# Design review: an antibody Fv against a Methanosarcina mobile element protein

The target is a mobile element protein from Methanosarcina, possibly a single domain of it: MQKIQSKEYFDAVQAYFATYKDPARVYTFLLNTLWTDKYKISEKMYYQRVDVLEMTDNCASFYTGTECTLVLCSNPENQNSN

The starting Fv, numbered sequentially along each chain: VH: DVQLQESGPSLVKPSQTLSLTCSVTGDSITSDYWSWIRKFPGNRLEYMGYVRSSGSTNYNPSLKSRISITRDTSKNQYYLDLNSVTTEDTATYYCANLNDGYWGQGTLVTVSA VL: DIVLTQSPATLSVTPGNSVSLSCRASQSDGVVIHWYQQKSHESPRLLIKFAILLHSGIPSRFSGSGSGTDFTLSINSVETEDFGMYFCQQSNRNGATFGGGTKLEIK

This is the structural model for those sequences.
């Protein structure tokens, strides 16, 4: 499970999900923008079949079945994790 | 502050290799992709390729037979080599970090006999 | 292999009026575009990231919109410093592409 903190990417994901409402499409968009070594995205993550996206005010969580593949949050202080 | 600066010759003869250096300050090239872009007369921009911190590269297919992009992480520099140049390679060459939108000032390279 | 087509090639405008510049992508899936301004003898300046996000330090008269294959850069009340070239650009781990550009010039 990959964790990323970025306000820019979170805002973009939020806008794209509001437009497309398709978790797989939003995930593909996100990975096509995360082609930098900064986030240590593994090659395997590019082929994950994401089918669920959970959005909060601060975080986006991408799932393949019941397994969380990626969590993207705008601000760690605002993340309300369980 | 991140800064990129191109350096190298401004005049290259046909059939020679065009070699440029990008010096990066304010960030490490070990954490991102680092690109070369060129601008032709007539304002057309062309992506040439990138290099990762690992040395892995991606090249524009139109240049793949002639281009090499390498890096030296100890100097925080990356390099462009373009072989067998012609006058059609005359352009302003930029190094850039496309992820964060940082560009060098550009250097005009003229290919002329 | 993504082609970005910008229109019009040249756009003449009187300062104070508003304009829209078009960028169309040849594919809709996974395309993320950014907008750049380039004035004579300057490097490209990032204006809009991810089609819609105003880059830090860019005046609010600039905005981006669109999705799928059709993207628009809008300039509300054009100022004299806005004249120059505008490019859309996409990139991913497989490389990058630039549109052909739109020249914004004084009418």
């Amino acid at each position: 499970m990959q964790k990323i903190q970025s306000k820019e990417y979170f805002d973009a994901v939020q806008a794209y999900f509001a437009t497309y409402k398709d978790p797989a499409r939003v995930y593909t968009f996100l990975l096509n923008t995360l082609w930098t070594d900064k986030y240590k995205i593994s090659e395997k993550m590019y082929y994950q079949r994401v089918d669920v996206l959970e959005m909060t005010d601060n975080c986006a969580s991408f799932y393949t079945g019941t397994e969380c593949t990626l969590v993207l949050c705008s601000n760690p202080e605002n993340q309300n994790s369980n | 502050d991140v800064q990129l600066q191109e350096s190298g010759p401004s005049l290259v003869k046909p059939s020679q290799t065009l070699s440029l250096t990008c010096s990066v300050t304010g960030d490490s090239i070990t954490s991102d992709y680092w690109s070369w872009i060129r601008k032709f007369p007539g304002n057309r921009l062309e992506y040439m390729g990138y290099v990762r911190s690992s040395g892995s590269t991606n090249y524009n297919p139109s240049l793949k037979s002639r281009i090499s992009i390498t890096r030296d992480t100890s100097k925080n520099q990356y390099y462009l080599d373009l072989n067998s140049v012609t006058t059609e390679d005359t352009a302003t060459y930029y190094c850039a970090n496309l992820n964060d939108g940082y560009w060098g000032q550009g250097t005009l390279v003229t290919v002329s006999a | 292999d993504i082609v970005l087509t910008q229109s019009p090639a040249t756009l003449s405008v009187t300062p104070g009026n508003s304009v829209s510049l078009s960028c169309r992508a040849s594919q809709s899936d996974g395309v993320v575009i950014h907008w750049y301004q380039q004035k004579s003898h300057e490097s490209p300046r990032l204006l809009i990231k991810f089609a819609i996000l105003l880059h830090s330090g860019i005046p609010s008269r600039f905005s981006g919109s669109g999705s799928g294959t059709d993207f628009t850069l809008s300039i509300n009340s054009v100022e004299t410093e806005d004249f120059g070239m505008y490019f859309c650009q996409q990139s991913n781990r497989n490389g990058a592409t630039f549109g052909g550009g739109t020249k914004l010039e004084i009418k």

All structures and binding outcomes here are computer predictions, not measurements.

## Step 1: heavy-chain p.Tyr33Thr and p.Asp100Trp, light-chain p.Asn92Glu

Heavy-chain Tyr33 rests against target Trp35 and Thr36, and heavy-chain Asp100 forms a salt bridge with target Lys38. Light-chain Asn92 grazes target Asn32 and Trp35.

Together, the replacements are predicted to be damaging, and the starting design remains the current lead. No reliable pose emerges. Losing an aromatic ring and a charge pair could both matter, but the effects cannot be separated.

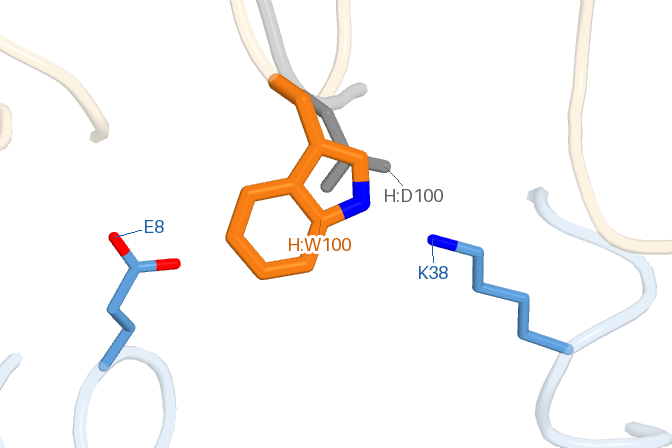
Heavy-chain p.Asp100Trp is laid onto the earlier pose near target Glu8 and Lys38, with the old side chain gray, the new one orange and target residues blue. In every panel, a dashed line is a polar contact in that particular model; the description keeps to bonds found in a majority of the models.

## Step 2: heavy-chain p.Ser35Trp, light-chain p.Asn92Ile

Heavy-chain Ser35 has no consistent target contact, while light-chain Asn92 only brushes target Asn32 and Trp35.

The pair scores below the current lead, and its placement is uncertain. Tryptophan may crowd the antibody's own structure, or isoleucine may remove a useful polar group.

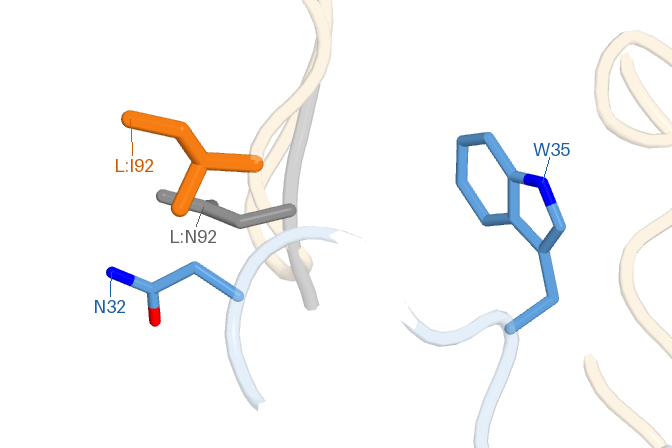
Light-chain p.Asn92Ile is shown with target Asn32 and Trp35.

## Step 3: heavy-chain p.Leu98Phe

Heavy-chain Leu98, in CDR-H3, makes no lasting contact with the target.

The replacement is computed to be unfavorable, with no dependable pose. Contacts do not explain this, though a larger ring might disturb the loop.

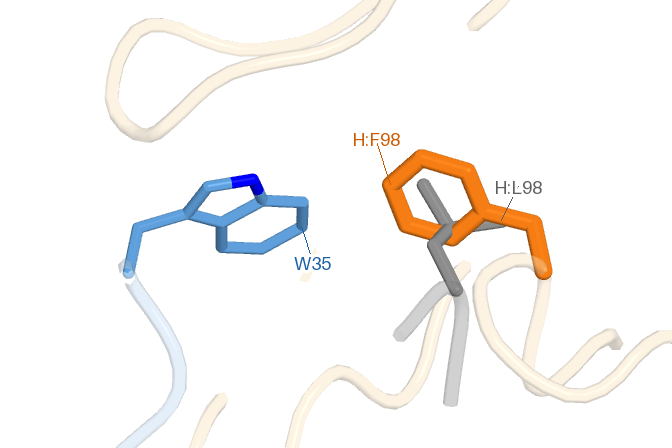
Heavy-chain p.Leu98Phe is shown with target Trp35.

## Step 4: light-chain p.Arg93Met

Light-chain Arg93, in CDR-L3, lies against target Trp35 and Tyr46 and forms a salt bridge with target Glu43.

Methionine is predicted to be damaging, and the complex is left poorly defined. It keeps a long, flexible side chain but has no charge, suggesting that the pairing with Glu43 matters.

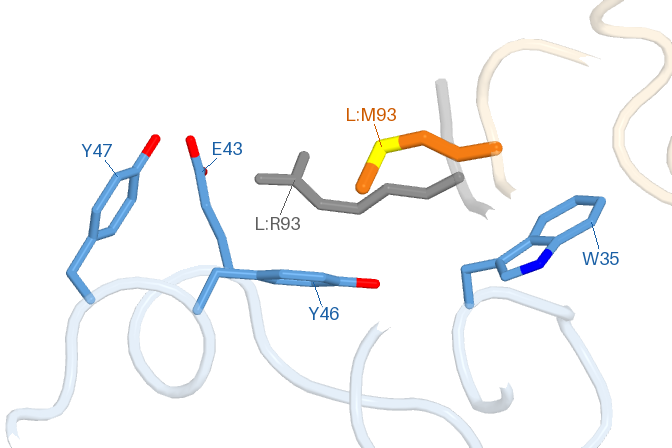
Light-chain p.Arg93Met is shown with target Trp35, Glu43, Tyr46 and Tyr47.

## Step 5: heavy-chain p.Asn99Ala

Heavy-chain Asn99, in CDR-H3, hydrogen-bonds to target Tyr9 and sits against target Thr36.

The variant scores below the current lead and cannot be placed with confidence. Alanine's methyl group cannot hydrogen-bond, so the lost link to Tyr9 is a plausible cause.

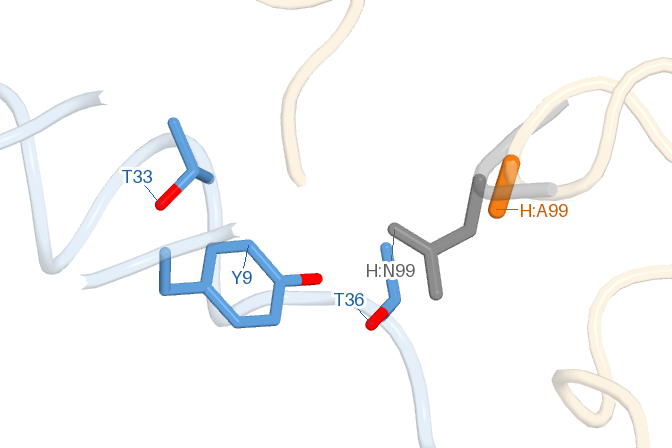
Heavy-chain p.Asn99Ala is shown with target Tyr9, Thr33 and Thr36.

## Step 6: heavy-chain p.Tyr50Phe

Heavy-chain Tyr50, in CDR-H2, leans on Trp35 in the target's loop.

Removing its hydroxyl is predicted to be tolerated, without displacing the current lead. Phenylalanine has no regular target contact, and heavy-chain Asn99 loses its packing on target Thr36. Neither contact appears essential here.

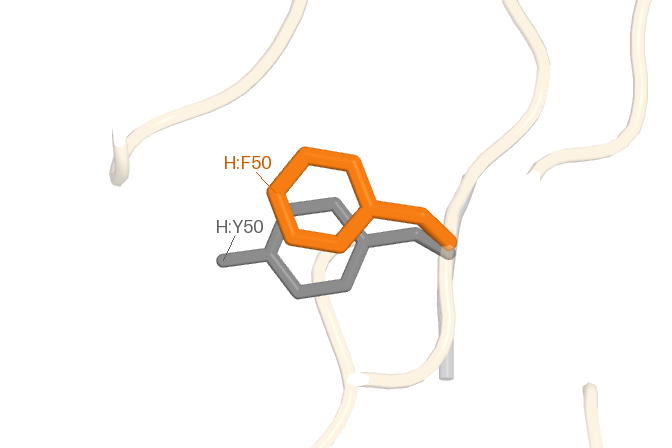
Heavy-chain p.Tyr50Phe is shown with the old binder laid onto the new pose and no target residue close enough to draw.

## Step 7: heavy-chain p.Thr30Ile, light-chain p.Lys49Val and p.Ser91Thr

Heavy-chain Thr30 has no stable target contact. Light-chain Lys49, a framework residue, packs against target Glu8 and forms a salt bridge with it, while light-chain Ser91 touches target Trp35.

The combination is computed to be unfavorable and yields no trustworthy pose. Valine cannot keep the salt bridge, and threonine may crowd Trp35, but neither is tested alone.

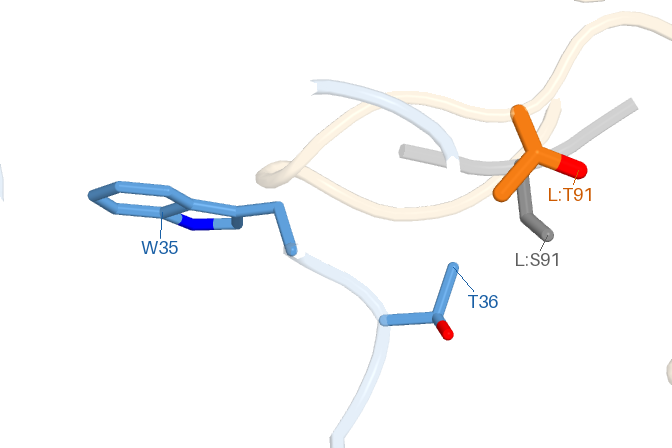
Light-chain p.Ser91Thr is shown with target Trp35 and Thr36.

## Step 8: heavy-chain p.Leu98Trp, light-chain p.Arg93Trp

Heavy-chain Leu98 has no persistent target contact, whereas light-chain Arg93 engages target Trp35, Glu43 and Tyr46.

This variant scores below the current lead, with an unresolved binding mode. The result agrees with steps 3 and 4: added bulk at the first position and lost charge at the second could each contribute.

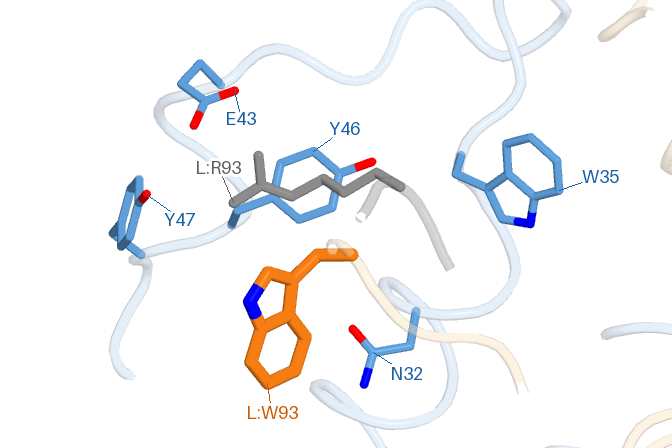
Light-chain p.Arg93Trp is laid onto the earlier pose beside target Asn32, Trp35, Glu43, Tyr46 and Tyr47.

## Step 9: heavy-chain p.Tyr50Asn, light-chain p.Phe50Asp and p.Ser91Asn

Heavy-chain Tyr50 and light-chain Ser91 both contact target Trp35. Light-chain Phe50, in CDR-L2, nestles among the target's helical residues Glu8, Tyr9, Ala12 and Thr33.

The set is predicted to be damaging, and no clear pose results. Aspartate would trade a well-packed ring for a negative charge near Glu8, a likely penalty, although the other replacements may share the blame.

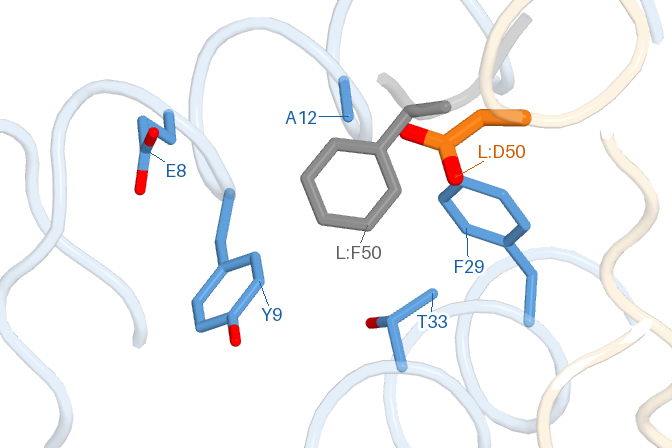
Light-chain p.Phe50Asp is shown with target Glu8, Tyr9, Ala12, Phe29 and Thr33.

## Step 10: light-chain p.Ser28Asn, p.Ile52Phe and p.Leu53Tyr

Light-chain Ser28, in CDR-L1, has no settled target contact. In CDR-L2, Ile52 skims target Ala15, and Leu53 lies against target Glu8, Asp11 and Ala12.

The trio is predicted to be advantageous and becomes the current lead. On the light chain, Phe52 now packs against target Ala15, Tyr53 keeps target Glu8 and Asp11 but loses Ala12, and Asn28 lightly touches target Tyr20 and Arg25. Light-chain Val32 also gains contact with target Asn32. Alanine leaves room on a helix surface that a ring may fill well, but the credit belongs to the group.

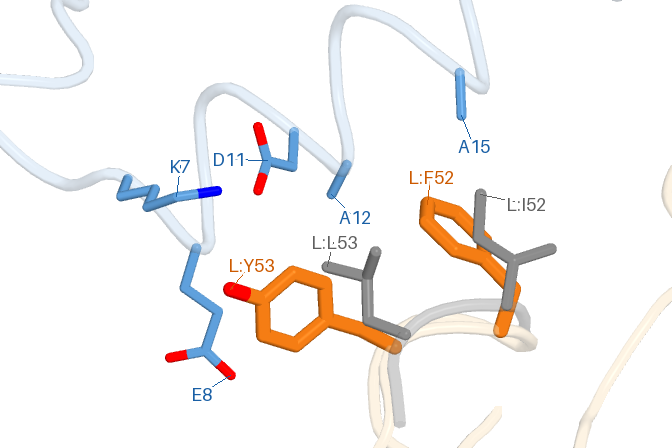
Light-chain p.Leu53Tyr and p.Ile52Phe are shown with target Lys7, Glu8, Asp11, Ala12 and Ala15.

## Step 11: heavy-chain p.Tyr50Met and p.Arg52Met, light-chain p.Asn28Phe

Heavy-chain Tyr50 packs against target Trp35, which heavy-chain Arg52 only grazes in this lead. Light-chain Asn28 brushes target Tyr20 and Arg25.

The replacements are computed to be neutral overall and are not kept. Heavy-chain Met50 retains the Trp35 contact, Met52 has no consistent partner, and light-chain Phe28 packs against Tyr20 and Arg25. The extra packing either adds little or is offset by the methionines.

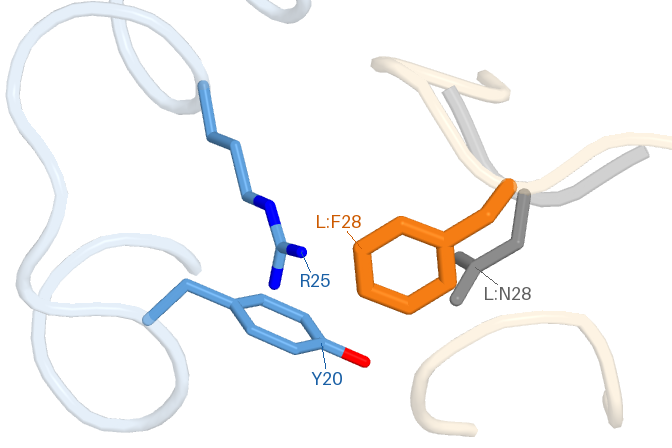
Light-chain p.Asn28Phe is shown with target Tyr20 and Arg25.

## Step 12: heavy-chain p.Asn99Arg

In the current lead, heavy-chain Asn99 hydrogen-bonds to target Tyr9.

Arginine is predicted to be tolerated, and the lead is unchanged. It preserves that bond and packs against target Thr36, but brings a positive charge close to target Lys38. The added contact and the repulsion may cancel.

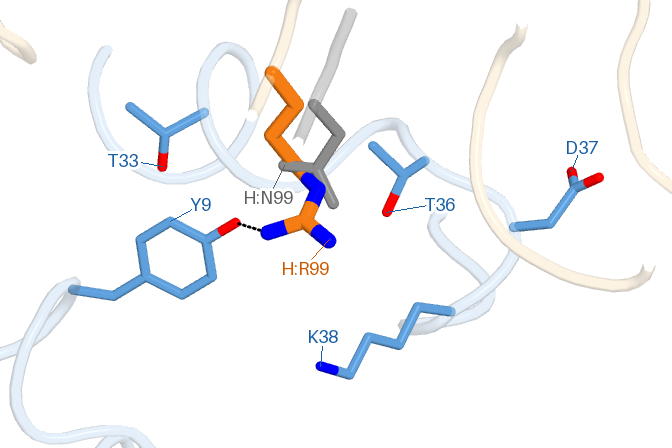
Heavy-chain p.Asn99Arg is shown with target Tyr9, Thr33, Thr36, Asp37 and Lys38.

## Step 13: light-chain p.Phe50Tyr

Light-chain Phe50 sits against target Glu8, Tyr9, Ala12 and Thr33.

This single replacement scores far above the current lead and takes its place. Tyrosine keeps that packing and adds a hydrogen bond to Glu8. Elsewhere, heavy-chain Asn99 gains contact with target Trp35, and light-chain Ser67 with target Thr19. The hydroxyl probably gives the acidic side chain a partner without sacrificing the ring's fit.

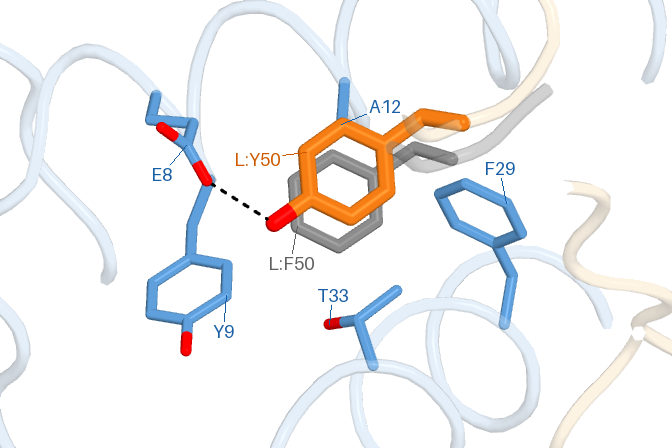
Light-chain p.Phe50Tyr is shown with target Glu8, Tyr9, Ala12, Phe29 and Thr33.

## Step 14: heavy-chain p.Tyr50Ser, light-chain p.Tyr50Gly and p.Arg93Phe

Heavy-chain Tyr50 contacts target Trp35. Light-chain Tyr50 bonds to target Glu8 amid its helical packing, and light-chain Arg93 pairs with target Glu43 while resting on Tyr46.

The combination is computed to be strongly unfavorable, with no credible pose. It removes both tyrosine rings and a salt bridge at once, so the loss fits earlier steps without singling out one cause.

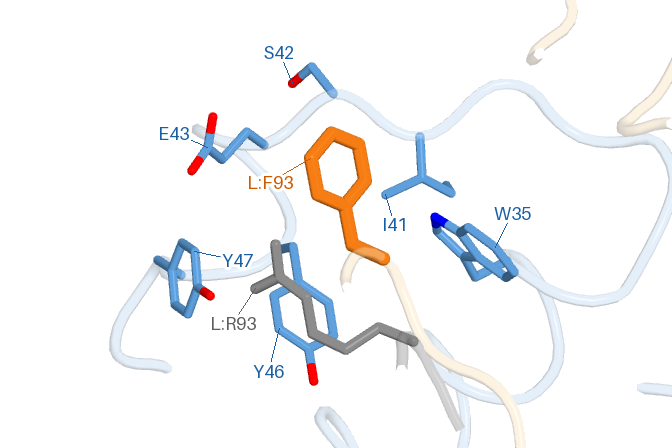
Light-chain p.Arg93Phe is shown with target Trp35, Ile41, Ser42, Glu43, Tyr46 and Tyr47.

## Step 15: heavy-chain p.Tyr33His

Heavy-chain Tyr33, in CDR-H1, packs against target Trp35 and Thr36, and its backbone hydrogen-bonds to that of Trp35.

Histidine is predicted to be severely damaging. It keeps the packing but loses the backbone bond. Also gone are heavy-chain Arg52's salt bridge to target Asp37, heavy-chain Asn99's packing on Trp35 and light-chain Asn92's backbone hydrogen bond to Trp35. In this background, the smaller ring may seat the target loop differently.

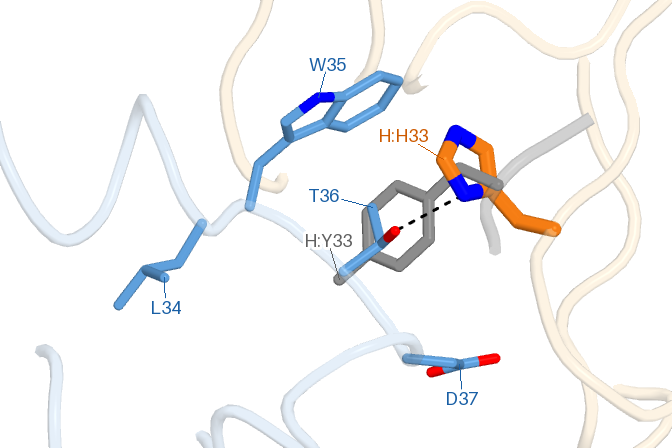
Heavy-chain p.Tyr33His is shown with target Leu34, Trp35, Thr36 and Asp37.

## Step 16: heavy-chain p.Asn99Ala

Heavy-chain Asn99 now hydrogen-bonds to target Tyr9 and packs against target Trp35.

The variant scores far below the current lead. Alanine touches only target Asp37. Heavy-chain Asp32 loses a hydrogen bond to target Thr36, and heavy-chain Tyr50 and Leu98 lose their packing on Trp35. New hydrogen bonds from light-chain Asn28 to target Tyr16 and Tyr20 do not compensate. With steps 5 and 12, this suggests that the position needs a side chain able to hydrogen-bond.

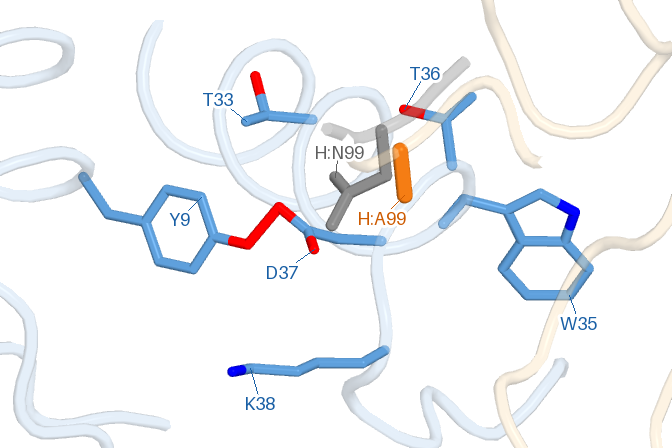
Heavy-chain p.Asn99Ala is shown with target Tyr9, Thr33, Trp35, Thr36, Asp37 and Lys38.

## Step 17: heavy-chain p.Tyr33His, light-chain p.Tyr53Phe

Heavy-chain Tyr33 holds target Trp35 and Thr36 through packing and its backbone bond to Trp35. Light-chain Tyr53 lies against target Glu8 and Asp11.

The pair is computed to be favorable and becomes the current lead. Heavy-chain His33 again keeps only the packing, while light-chain Phe53 contacts target Asp11, Ala12 and Ala15. Light-chain Asn28 gains hydrogen bonds to target Tyr16 and, through the backbone, Arg25, and light-chain Val31 gains a backbone bond to Tyr16. Heavy-chain Asp32, Arg52 and Asn99 lose, respectively, the bond to target Thr36, the salt bridge to Asp37 and the packing on Trp35.

Only p.Tyr53Phe separates this variant from step 15, so it accounts for the reversal. Without a hydroxyl, the ring may settle better over the target's alanines. Whether histidine helps here or is merely accommodated remains unknown.

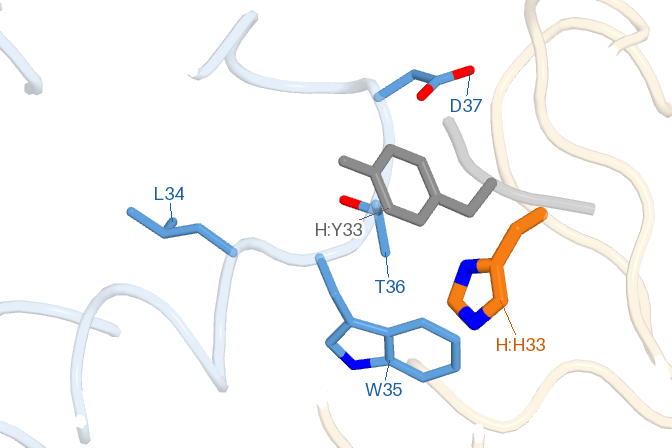
Heavy-chain p.Tyr33His is shown with target Leu34, Trp35, Thr36 and Asp37.

## What this target wants from a binder

The best design comes from step 17 and scores far above the start, with a confidently predicted interface. It carries heavy-chain p.Tyr33His and light-chain p.Ser28Asn, p.Phe50Tyr, p.Ile52Phe and p.Leu53Phe.

Its sequence is: VH: DVQLQESGPSLVKPSQTLSLTCSVTGDSITSDHWSWIRKFPGNRLEYMGYVRSSGSTNYNPSLKSRISITRDTSKNQYYLDLNSVTTEDTATYYCANLNDGYWGQGTLVTVSA VL: DIVLTQSPATLSVTPGNSVSLSCRASQNDGVVIHWYQQKSHESPRLLIKYAFFLHSGIPSRFSGSGSGTDFTLSINSVETEDFGMYFCQQSNRNGATFGGGTKLEIK

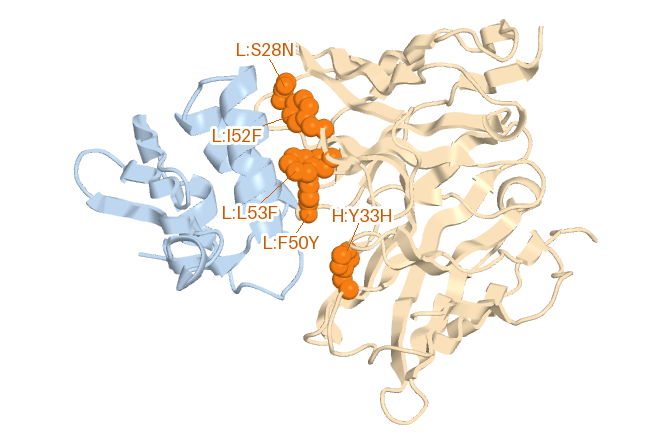
The whole final complex is shown with the target pale blue, the binder pale orange and side chains that differ from the start as orange spheres.

The predictions favor aromatic CDR-L2 side chains against the target's helices. Light-chain Tyr50 is the clearest case, bonding to target Glu8 while packing on Ala12, Phe29 and Thr33. Light-chain Phe52 and Phe53 together cover target Asp11, Ala12, Ala15, Tyr16 and Thr19.

They also favor positive partners for the target's glutamates: light-chain Arg93 for Glu43 and, on weaker evidence, light-chain Lys49 for Glu8. At the target's loop, heavy-chain His33 and Tyr50 and light-chain Ser91 surround Trp35, while heavy-chain Ser53 and Ser54 hydrogen-bond to Asp37. Heavy-chain position 99 appears to prefer a hydrogen-bonding side chain, although Asn99 shows no firm contact in the final model.

The predictions argue against uncharged residues at light-chain 93, large rings at heavy-chain 98, alanine at heavy-chain 99 and, from combined replacements only, losing the ring at light-chain 50. They support heavy-chain His33 only alongside light-chain Phe53.